Mutating an antibody Fv against Exiguobacterium 3-ketosteroid-delta-1-dehydrogenase

Target sequence, possibly one domain of the enzyme: MKNELTRSVRAKGFEDLYFISLSGKIISKKNGYVRVAKGNPYNFTYVHLCKNGERELFKTYDLWKEAFGHDFNSSEYKGKK

Starting binder sequence: VH: EVQLQQSGAELVRPGALVKLSCKASGFTIYNKDIHWVKQRPEQGLELIGWIHAKYGVLIYDPKFQDKASITADTSSNTAYLQLSSLTSEDTAVYYCARDLPSSKGYWGQGTTLTVSS VL: DIKMTQSPSSMSASLGESVTITCKASRDILDELSWYQQKPWKSPKTLIYYADDLADGVPSRFSGSGSGQDYSLTISSLESDDTATYYCLQDYSNVETFGSGTKLELK

Predicted structure:
């Protein structure tokens, strides 16, 4: 569980603020919280990320592809598409 | 400069339908959340819902799902709130806002709707 | 969805005092809570986001705290300009919900 591969989110300006895991969890670097919807960390087709009090909506699978798509198979992604 | 300009006050009869507008300038609504918030006289704030045009995301508080219809027209950079089957409970100020929560406070000025027989 | 219980509903305080307003969520919202100030006939203004981050241009006498289900807004060294209604908002859920509001009046 704690040993799952993570990478910085590859959205411009958010790299220092969030991780994405190989399975598709979104993790805040500020506090280590895993984003969940109704207790499910994979229940996000879209996720809001925040920077400097402003937020932006991203498609979660796009974030995963930017971080992992070049060297991992999409079957590793457990989230919604 | 980011601004949200809302349409003018409305006085309508019960059972009618009204469409309120929220025109954005200084940004495009295509890739931003636009929220609608209701405030009855002397009462608190209630979320109606929000729209994100780029992804086609449309979210309503269940309380408003049969009352409200939120749309966006990206060509005019304007979001709309349509309210149907109006009653006195719909008398309120209606706000649009960009991206709640926002540290910059991008709210429209509000539109007063009065439903009177 | 997520219920926000805000208290007190109203309060009076004197200039220079410190007051605290609380919001309790019906579940853990993981610091996804903001605080707003609204003066009569005006649109709301953001004070605090992410539970404890001060919004741009907001005086440091406003502060946020809490975690899990329990959050507070503290206003120290009250000024007459602080007379307003204060709301919390959770944005953990896509259906964001406001607290019921706290009307603050200075004596």
């Amino acid at each position: 569980m704690k040993n799952e591969l993570t990478r910085s989110v590859r959205a411009k300006g958010f790299e220092d603020l969030y991780f994405i895991s190989l399975s598709g969890k979104i993790i805040s670097k500020k506090n280590g919280y895993v984003r969940v919807a109704k207790g499910n960390p994979y229940n996000f087709t879209y996720v809001h990320l925040c920077k400097n009090g402003e937020r932006e909506l991203f498609k979660t699978y796009d974030l995963w592809k930017e971080a992992f798509g070049h060297d991992f198979n999409s079957s590793e992604y457990k989230g919604k598409k | 400069e980011v601004q949200l300009q809302q349409s003018g006050a409305e006085l309508v009869r019960p059972g009618a339908l009204v469409k309120l507008s929220c025109k954005a300038s200084g940004f495009t609504i295509y890739n931003k959340d636009i929220h609608w918030v209701k405030q009855r006289p002397e009462q608190g704030l209630e979320l109606i819902g929000w729209i994100h045009a780029k992804y086609g995301v449309l979210i309503y508080d269940p309380k408003f799902q049969d009352k409200a219809s939120i749309t966006a027209d990206t060509s005019s950079n304007t979001a709309y709130l349509q309210l149907s089957s109006l009653t006195s409970e719909d008398t309120a100020v209606y706000y649009c806002a960009r991206d709640l929560p926002s540290s910059k406070g991008y709210w429209g000025q509000g539109t007063t709707l009065t439903v009177s027989s | 969805d997520i219920k926000m219980t805000q208290s007190p509903s109203s309060m009076s305080a004197s200039l220079g005092e410190s007051v605290t307003i609380t919001c309790k969520a019906s579940r853990d919202i993981l610091d996804e809570l903001s605080w707003y100030q609204q003066k009569p006939w005006k649109s709301p203004k953001t004070l605090i986001y992410y539970a404890d981050d001060l919004a741009d241009g907001v005086p440091s006498r406003f502060s946020g705290s809490g975690s899990g289900q329990d959050y507070s807004l503290t206003i120290s060294s009250l000024e007459s300009d602080d007379t307003a209604t204060y709301y919390c908002l959770q944005d953990y859920s896509n259906v964001e919900t406001f607290g019921s509001g706290t009307k603050l009046e200075l004596k």

The target site combined strand residues, including Tyr46, His48, Cys50, Glu54, Arg55 and Leu57, with loop residues, including Lys30, Asn31, Tyr33, Arg35 and Gly53. Binder residues are marked HC (heavy chain) or LC (light chain) and numbered sequentially along each chain, not by an antibody scheme. All structures and effects on binding came from computational prediction, not laboratory measurement.

1. After LC p.Leu30Gly/p.Glu32Ser, the binder was predicted to bind tighter than the starting design. Shortening these CDR-L1 side chains gave up most of the leucine's contact with target Tyr33 and the glutamate's salt bridge to target Arg35, while LC Asp31 gained a hydrogen bond to target Asn31. Glycine may have let the loop settle differently, but neither mutation was tested alone. Both were carried forward.

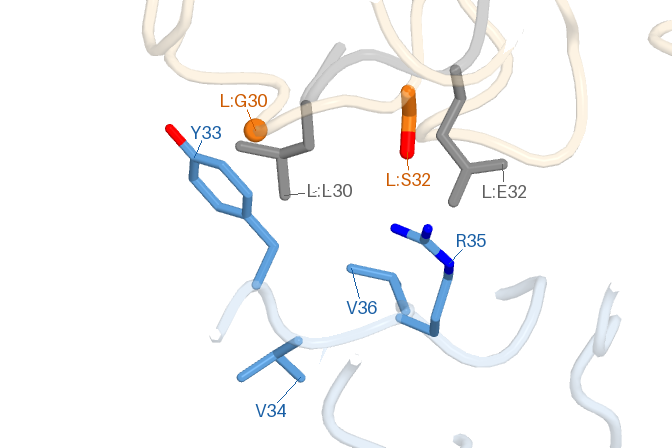
LC p.Leu30Gly/p.Glu32Ser near target Tyr33 and Arg35, with old side chains gray, new ones orange and target residues blue. Each close-up shows one of several predicted models, with close polar atoms joined by dashes; a bond that most other predictions lack is treated as absent in the text.

2. Following HC p.Arg98Ser/p.Tyr106Phe, modelled binding was weaker than for the best design so far. In CDR-H3, HC Arg98 had formed a salt bridge with target Glu54, which HC Tyr106 only grazed. Neither replacement kept a steady contact. The lost charge pair was the likelier cause, and both mutations were dropped.

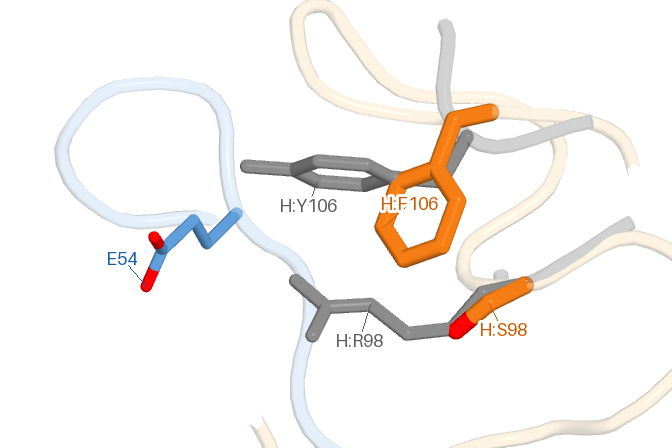
HC p.Arg98Ser/p.Tyr106Phe beside target Glu54.

3. The HC p.Lys32Arg/LC p.Asp53Asn variant looked, in the prediction, neither better nor worse than the best design so far. The CDR-H1 arginine kept the lysine's hydrogen bond to the backbone of target Arg55 and added a salt bridge to target Glu54. In CDR-L2, asparagine reduced a salt bridge with target Lys30 to a hydrogen bond. Gain and loss may have cancelled, and neither mutation was kept.

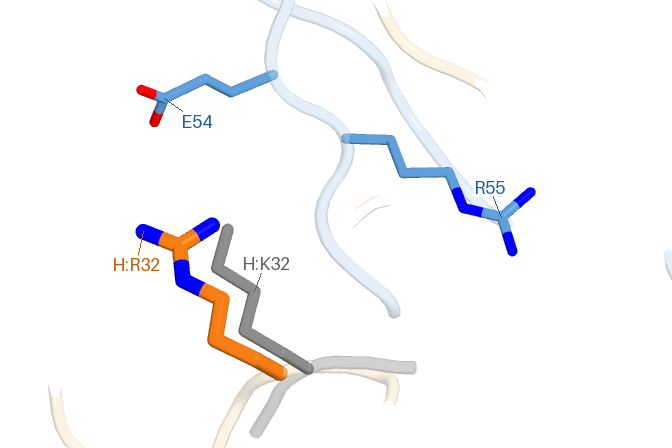
HC p.Lys32Arg beside target Glu54 and Arg55.

4. Taken alone, LC p.Asp31Leu was expected to bind less tightly than the best design so far. This CDR-L1 aspartate had engaged target Asn31 by a hydrogen bond, Tyr33 by packing and Arg35 by a salt bridge. Leucine, similar in size but nonpolar, merely rested against target Asn31, suggesting that the carboxylate mattered. The aspartate stayed.

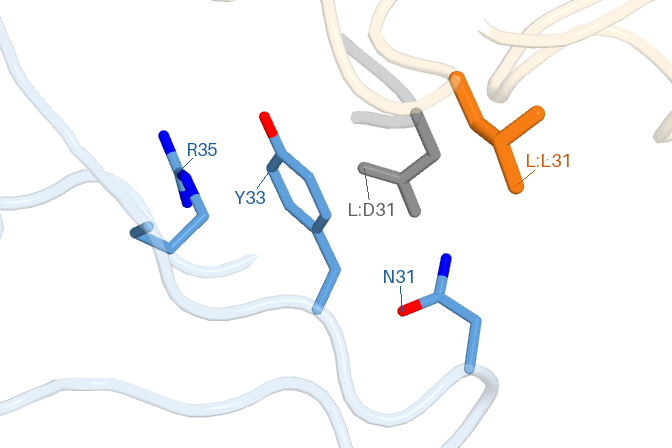
LC p.Asp31Leu among target Asn31, Tyr33 and Arg35.

5. With HC p.Ser102Asn/LC p.Tyr49Asn, the modelled binder bound less readily. The framework residue LC Tyr49 had lain against target Gly53, which the smaller asparagine scarcely reached. HC position 102, in CDR-H3, only brushed that glycine before and after. Glycine leaves backbone exposed for a flat ring to cover, so losing the tyrosine plausibly hurt. Both mutations were discarded.

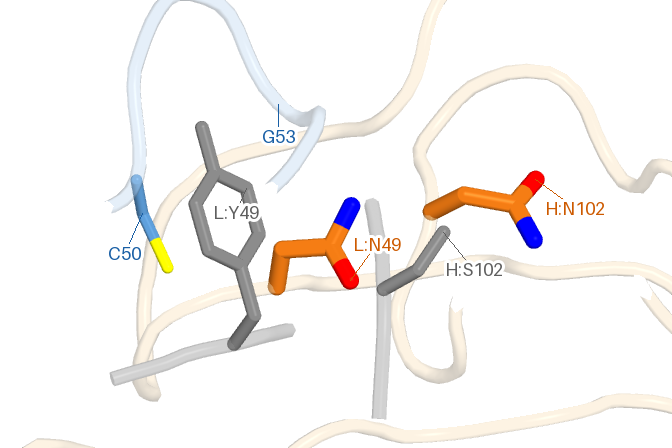
HC p.Ser102Asn/LC p.Tyr49Asn near target Cys50 and Gly53.

6. After HC p.Tyr106Trp/LC p.Asp31Gly, predicted binding was looser. The larger CDR-H3 ring made fuller contact with target Glu54, but glycine lost the aspartate's bonds to target Asn31 and Arg35 and hardly met target Tyr33. That loss echoed variant 4, although the tryptophan's own effect could not be separated. Neither was retained.

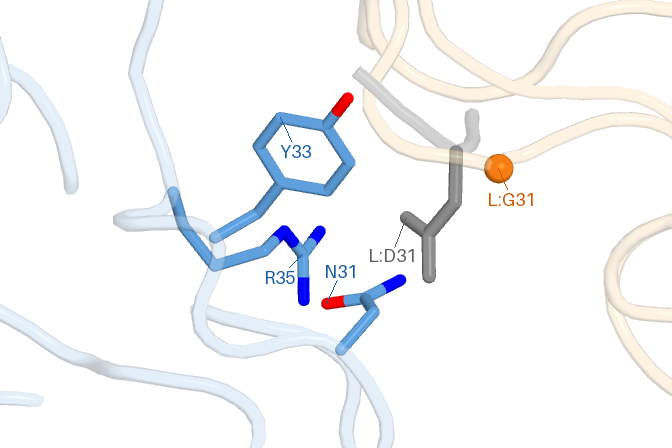
LC p.Asp31Gly near target Asn31, Tyr33 and Arg35.

7. Following LC p.Asp31Ser, the binder was computed to bind more weakly. Serine preserved the hydrogen bond to target Asn31 but not the contacts with target Tyr33 and Arg35. Polarity alone was apparently insufficient, and the negative charge missing from all three replacements offered a common explanation. Aspartate again remained.

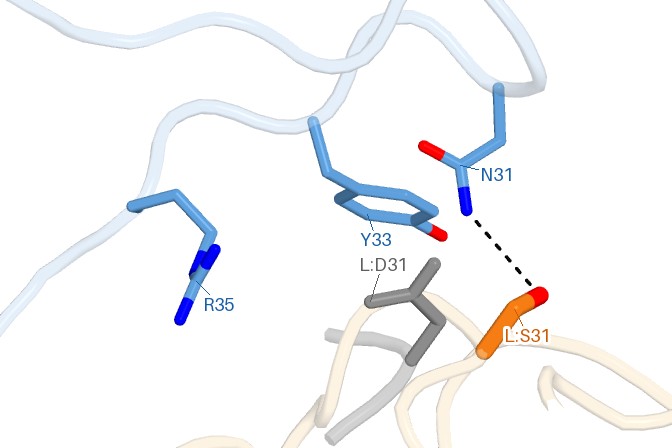
LC p.Asp31Ser facing target Asn31, Tyr33 and Arg35.

8. The LC p.Asp91Trp variant looked like a better binder than the best design so far in the model. This CDR-L3 aspartate had made a salt bridge to target Arg55 and a backbone hydrogen bond to target Lys38. Tryptophan instead lay against target Cys50 and Arg55, while HC Asp99 and LC Glu96 gained salt bridges to that arginine. A broad aromatic face suits both sulfur and a guanidinium group, and probably added packing while other acids balanced the charge. The mutation was carried forward.

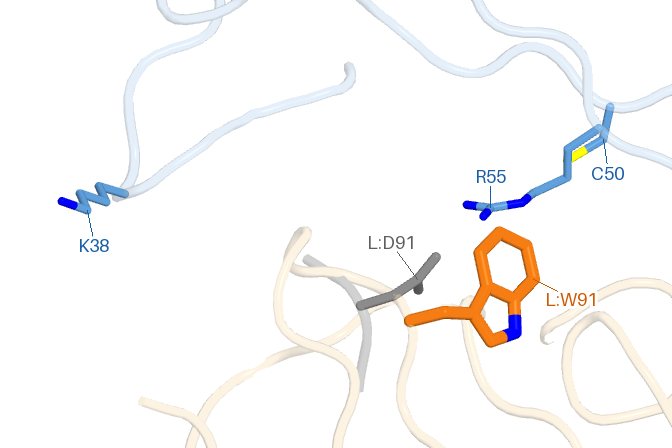
LC p.Asp91Trp with target Lys38, Cys50 and Arg55.

9. Taken together, HC p.Trp50Leu/LC p.Asp52Trp gave far weaker predicted binding than the best design so far. HC Trp50 in CDR-H2 had leaned on target His48, whereas leucine found no lasting partner. LC position 52 in CDR-L2 had no steady contact in either form. The missing ring contact was the clearest suspect, though the new bulk may also have contributed. Both were rejected.

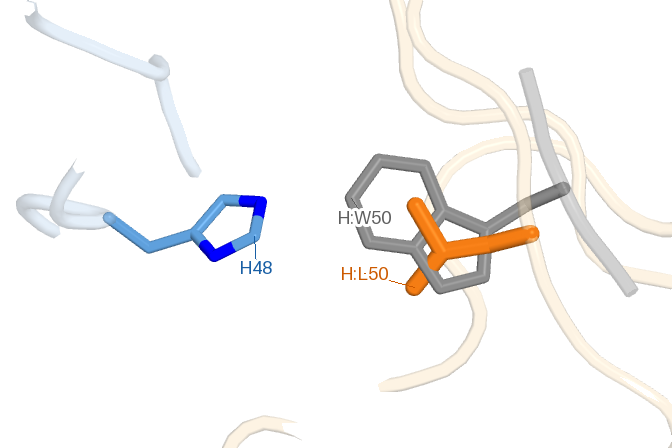
HC p.Trp50Leu beside target His48.

10. With LC p.Ser32Glu/p.Tyr92Glu, the binder was predicted to bind more readily. Restoring the original CDR-L1 glutamate recovered its salt bridge to target Arg35, where serine had made no steady contact. In CDR-L3, LC Glu92 exchanged the tyrosine's contacts with target Val36 for packing and a hydrogen bond at target Tyr33, plus a backbone hydrogen bond to target Arg35. LC Asp28 and Gly30 also gained backbone hydrogen bonds to this loop. Acids seemed to suit its basic, polar surface, though the credit could not be divided. Both mutations joined the best design so far.

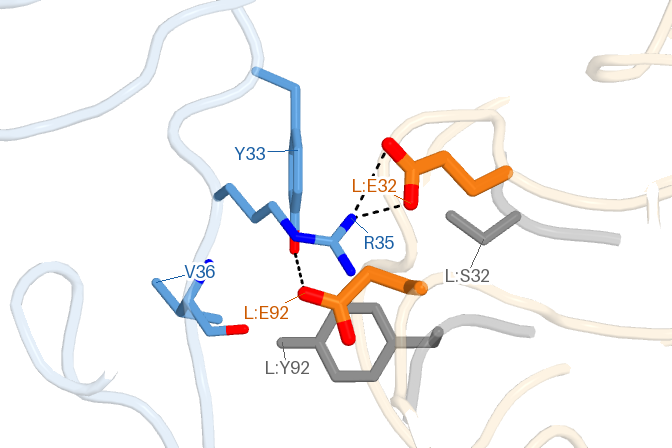
LC p.Ser32Glu/p.Tyr92Glu near target Tyr33, Arg35 and Val36.

11. After HC p.Tyr55Pro/LC p.Tyr49Leu, the modelled binder bound far more loosely. HC Tyr55 in CDR-H2 had spanned target Tyr46, Leu57 and Phe58, but proline missed the phenylalanine. Leucine lost LC Tyr49's contact with target Gly53. Removing either ring, or constraining the loop with proline, could have been responsible. Both tyrosines were kept.

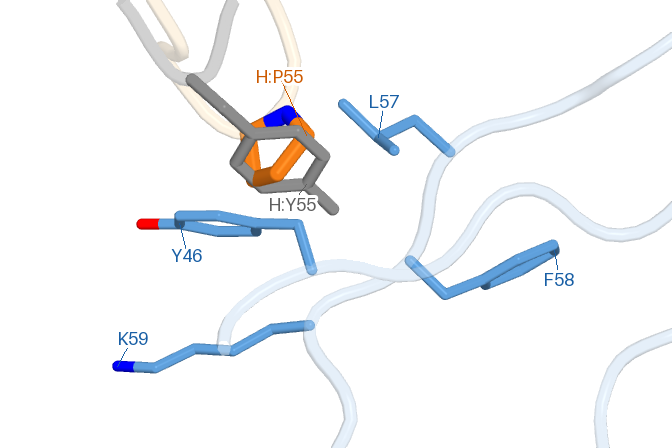
HC p.Tyr55Pro by target Tyr46, Leu57, Phe58 and Lys59.

12. Following HC p.Tyr55His/p.Ser102Gly, computed binding was much weaker. Histidine still met target Tyr46 and Leu57 and added a hydrogen bond to the latter's backbone, but, like proline, it missed target Phe58. Glycine removed the hydrogen bond that HC Ser102 by then made to the backbone of target Gly53. Either loss may have mattered, and the pair was dropped.

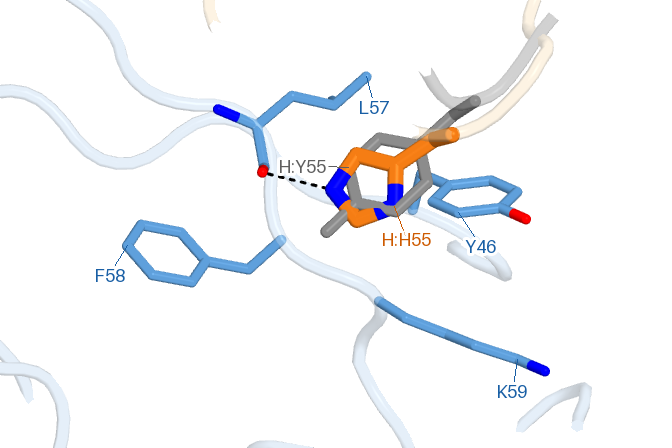
HC p.Tyr55His by target Tyr46, Leu57, Phe58 and Lys59.

13. The LC p.Tyr49Arg variant looked, by prediction, like a far worse binder than the best design so far. Arginine hardly touched target Gly53, where the ring had rested, and LC Asp28 and Gly30 lost their hold on target Tyr33 and Asn31. This single mutation isolated the position, and suggested that the tyrosine supplied a fit that asparagine and leucine had also lacked. It was not adopted.

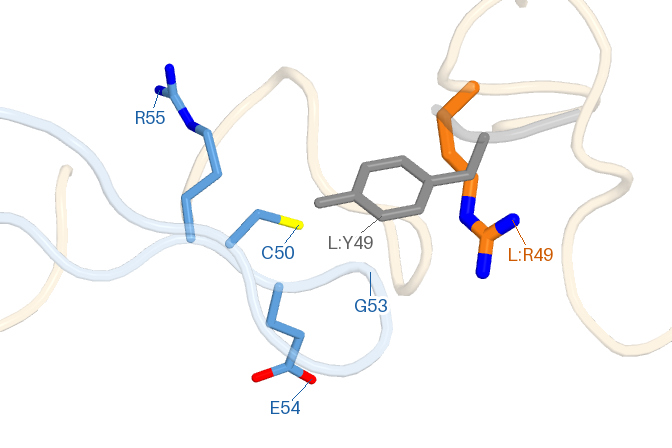
LC p.Tyr49Arg near target Cys50, Gly53, Glu54 and Arg55.

14. Taken as a pair, LC p.Tyr50Asp/p.Asp53Ile was expected to bind less tightly than the best design so far. In CDR-L2, LC Tyr50 had nestled against target Lys30 and Cys50, with a backbone hydrogen bond to the lysine. Aspartate offered only a salt bridge to that lysine, and isoleucine lost LC Asp53's faint contact with it. An exposed charge pair perhaps could not replace the ring's packing. Neither mutation was kept.

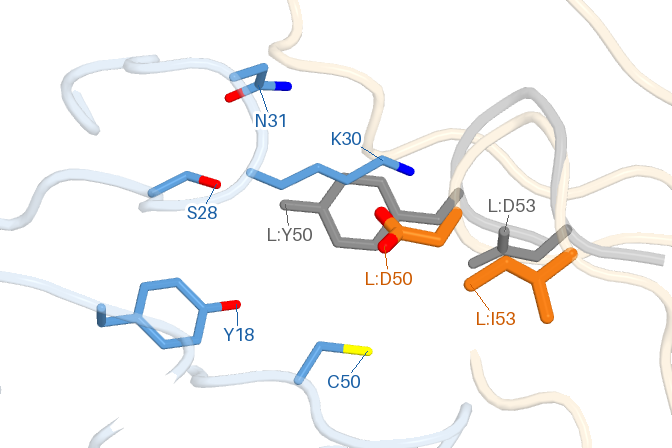
LC p.Tyr50Asp/p.Asp53Ile near target Lys30, Asn31 and Cys50.

15. With HC p.Val57His/p.Ser102Asp, the binder bound far less readily in the model. The CDR-H2 histidine contacted target Tyr46 as valine had. Aspartate, however, lost the serine's hydrogen bond to target Gly53 and sat against target Glu54. Repulsion between the two acids was a plausible cause, though not an isolated one. Both mutations were set aside.

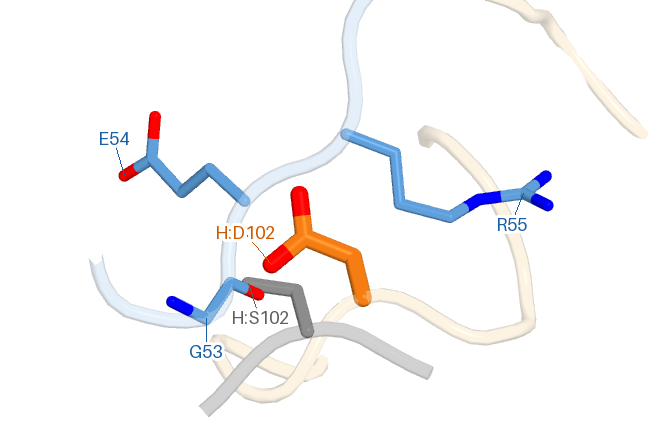
HC p.Ser102Asp beside target Gly53, Glu54 and Arg55.

16. After HC p.Ser103Asn/LC p.Ile29Tyr, predicted binding was much looser. HC Ser103 in CDR-H3 had hydrogen-bonded to the backbone of target Gly53, whereas asparagine held no steady contact. LC position 29 in CDR-L1 only skimmed target Tyr33 either way, but LC Gly30 and Tyr50 lost their bonds to target Asn31 and Lys30. Either larger side chain might have displaced its loop, and neither was retained.

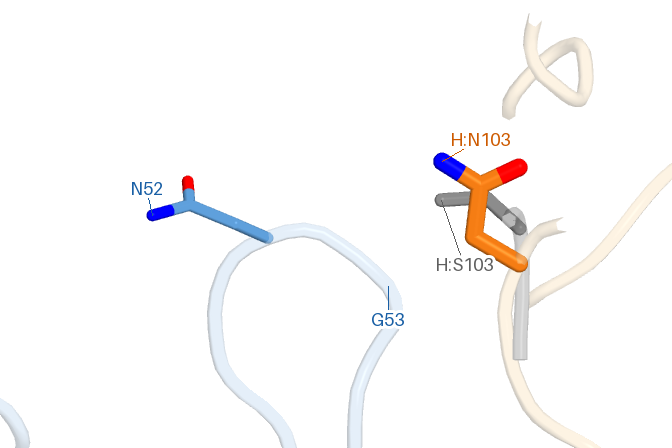
HC p.Ser103Asn near target Asn52 and Gly53.

The best design overall was variant 10, which differed from the start by LC p.Leu30Gly/p.Asp91Trp/p.Tyr92Glu. It was predicted to bind far better than the starting design, with a confidently modelled interface.

Final binder sequence: VH: EVQLQQSGAELVRPGALVKLSCKASGFTIYNKDIHWVKQRPEQGLELIGWIHAKYGVLIYDPKFQDKASITADTSSNTAYLQLSSLTSEDTAVYYCARDLPSSKGYWGQGTTLTVSS VL: DIKMTQSPSSMSASLGESVTITCKASRDIGDELSWYQQKPWKSPKTLIYYADDLADGVPSRFSGSGSGQDYSLTISSLESDDTATYYCLQWESNVETFGSGTKLELK

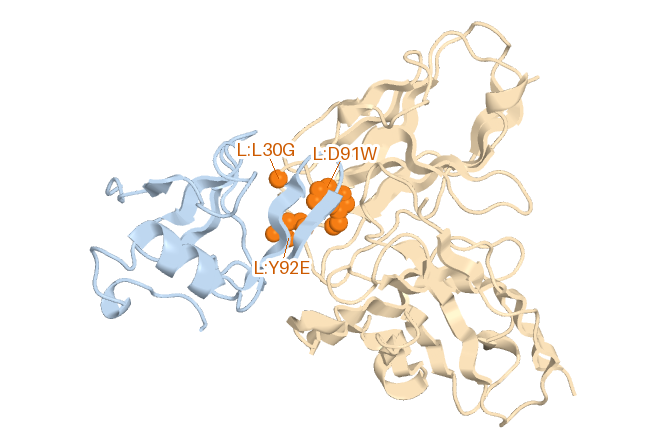
The final complex, with the target pale blue, the binder pale orange and side chains that differ from the start as orange spheres.

The predictions favored a binder that surrounded target Arg55 with acids (HC Asp33, HC Asp99 and LC Glu96) and an aromatic face, LC Trp91, which also covered target Cys50. Along the target loop from Asn31 to Arg35, they favored LC Asp31 and, with less certainty about each, LC Gly30, Glu32 and Glu92. The clearest cases for a particular side chain were LC Asp31, Tyr49 and Trp91, each tested by single mutation.

Paired mutations suggested keeping large rings at HC Trp50 against target His48, HC Tyr55 across target Tyr46, Leu57 and Phe58, and LC Tyr50 against target Lys30 and Cys50. They also supported small hydrogen-bonding serines at HC 102 and 103 beside target Gly53, and a positive HC Arg98 opposite target Glu54. The changes to avoid, on these predictions, were neutralizing LC Asp31, taking the LC Tyr49 ring off target Gly53 and, more tentatively, shrinking the other rings or placing an acid beside target Glu54.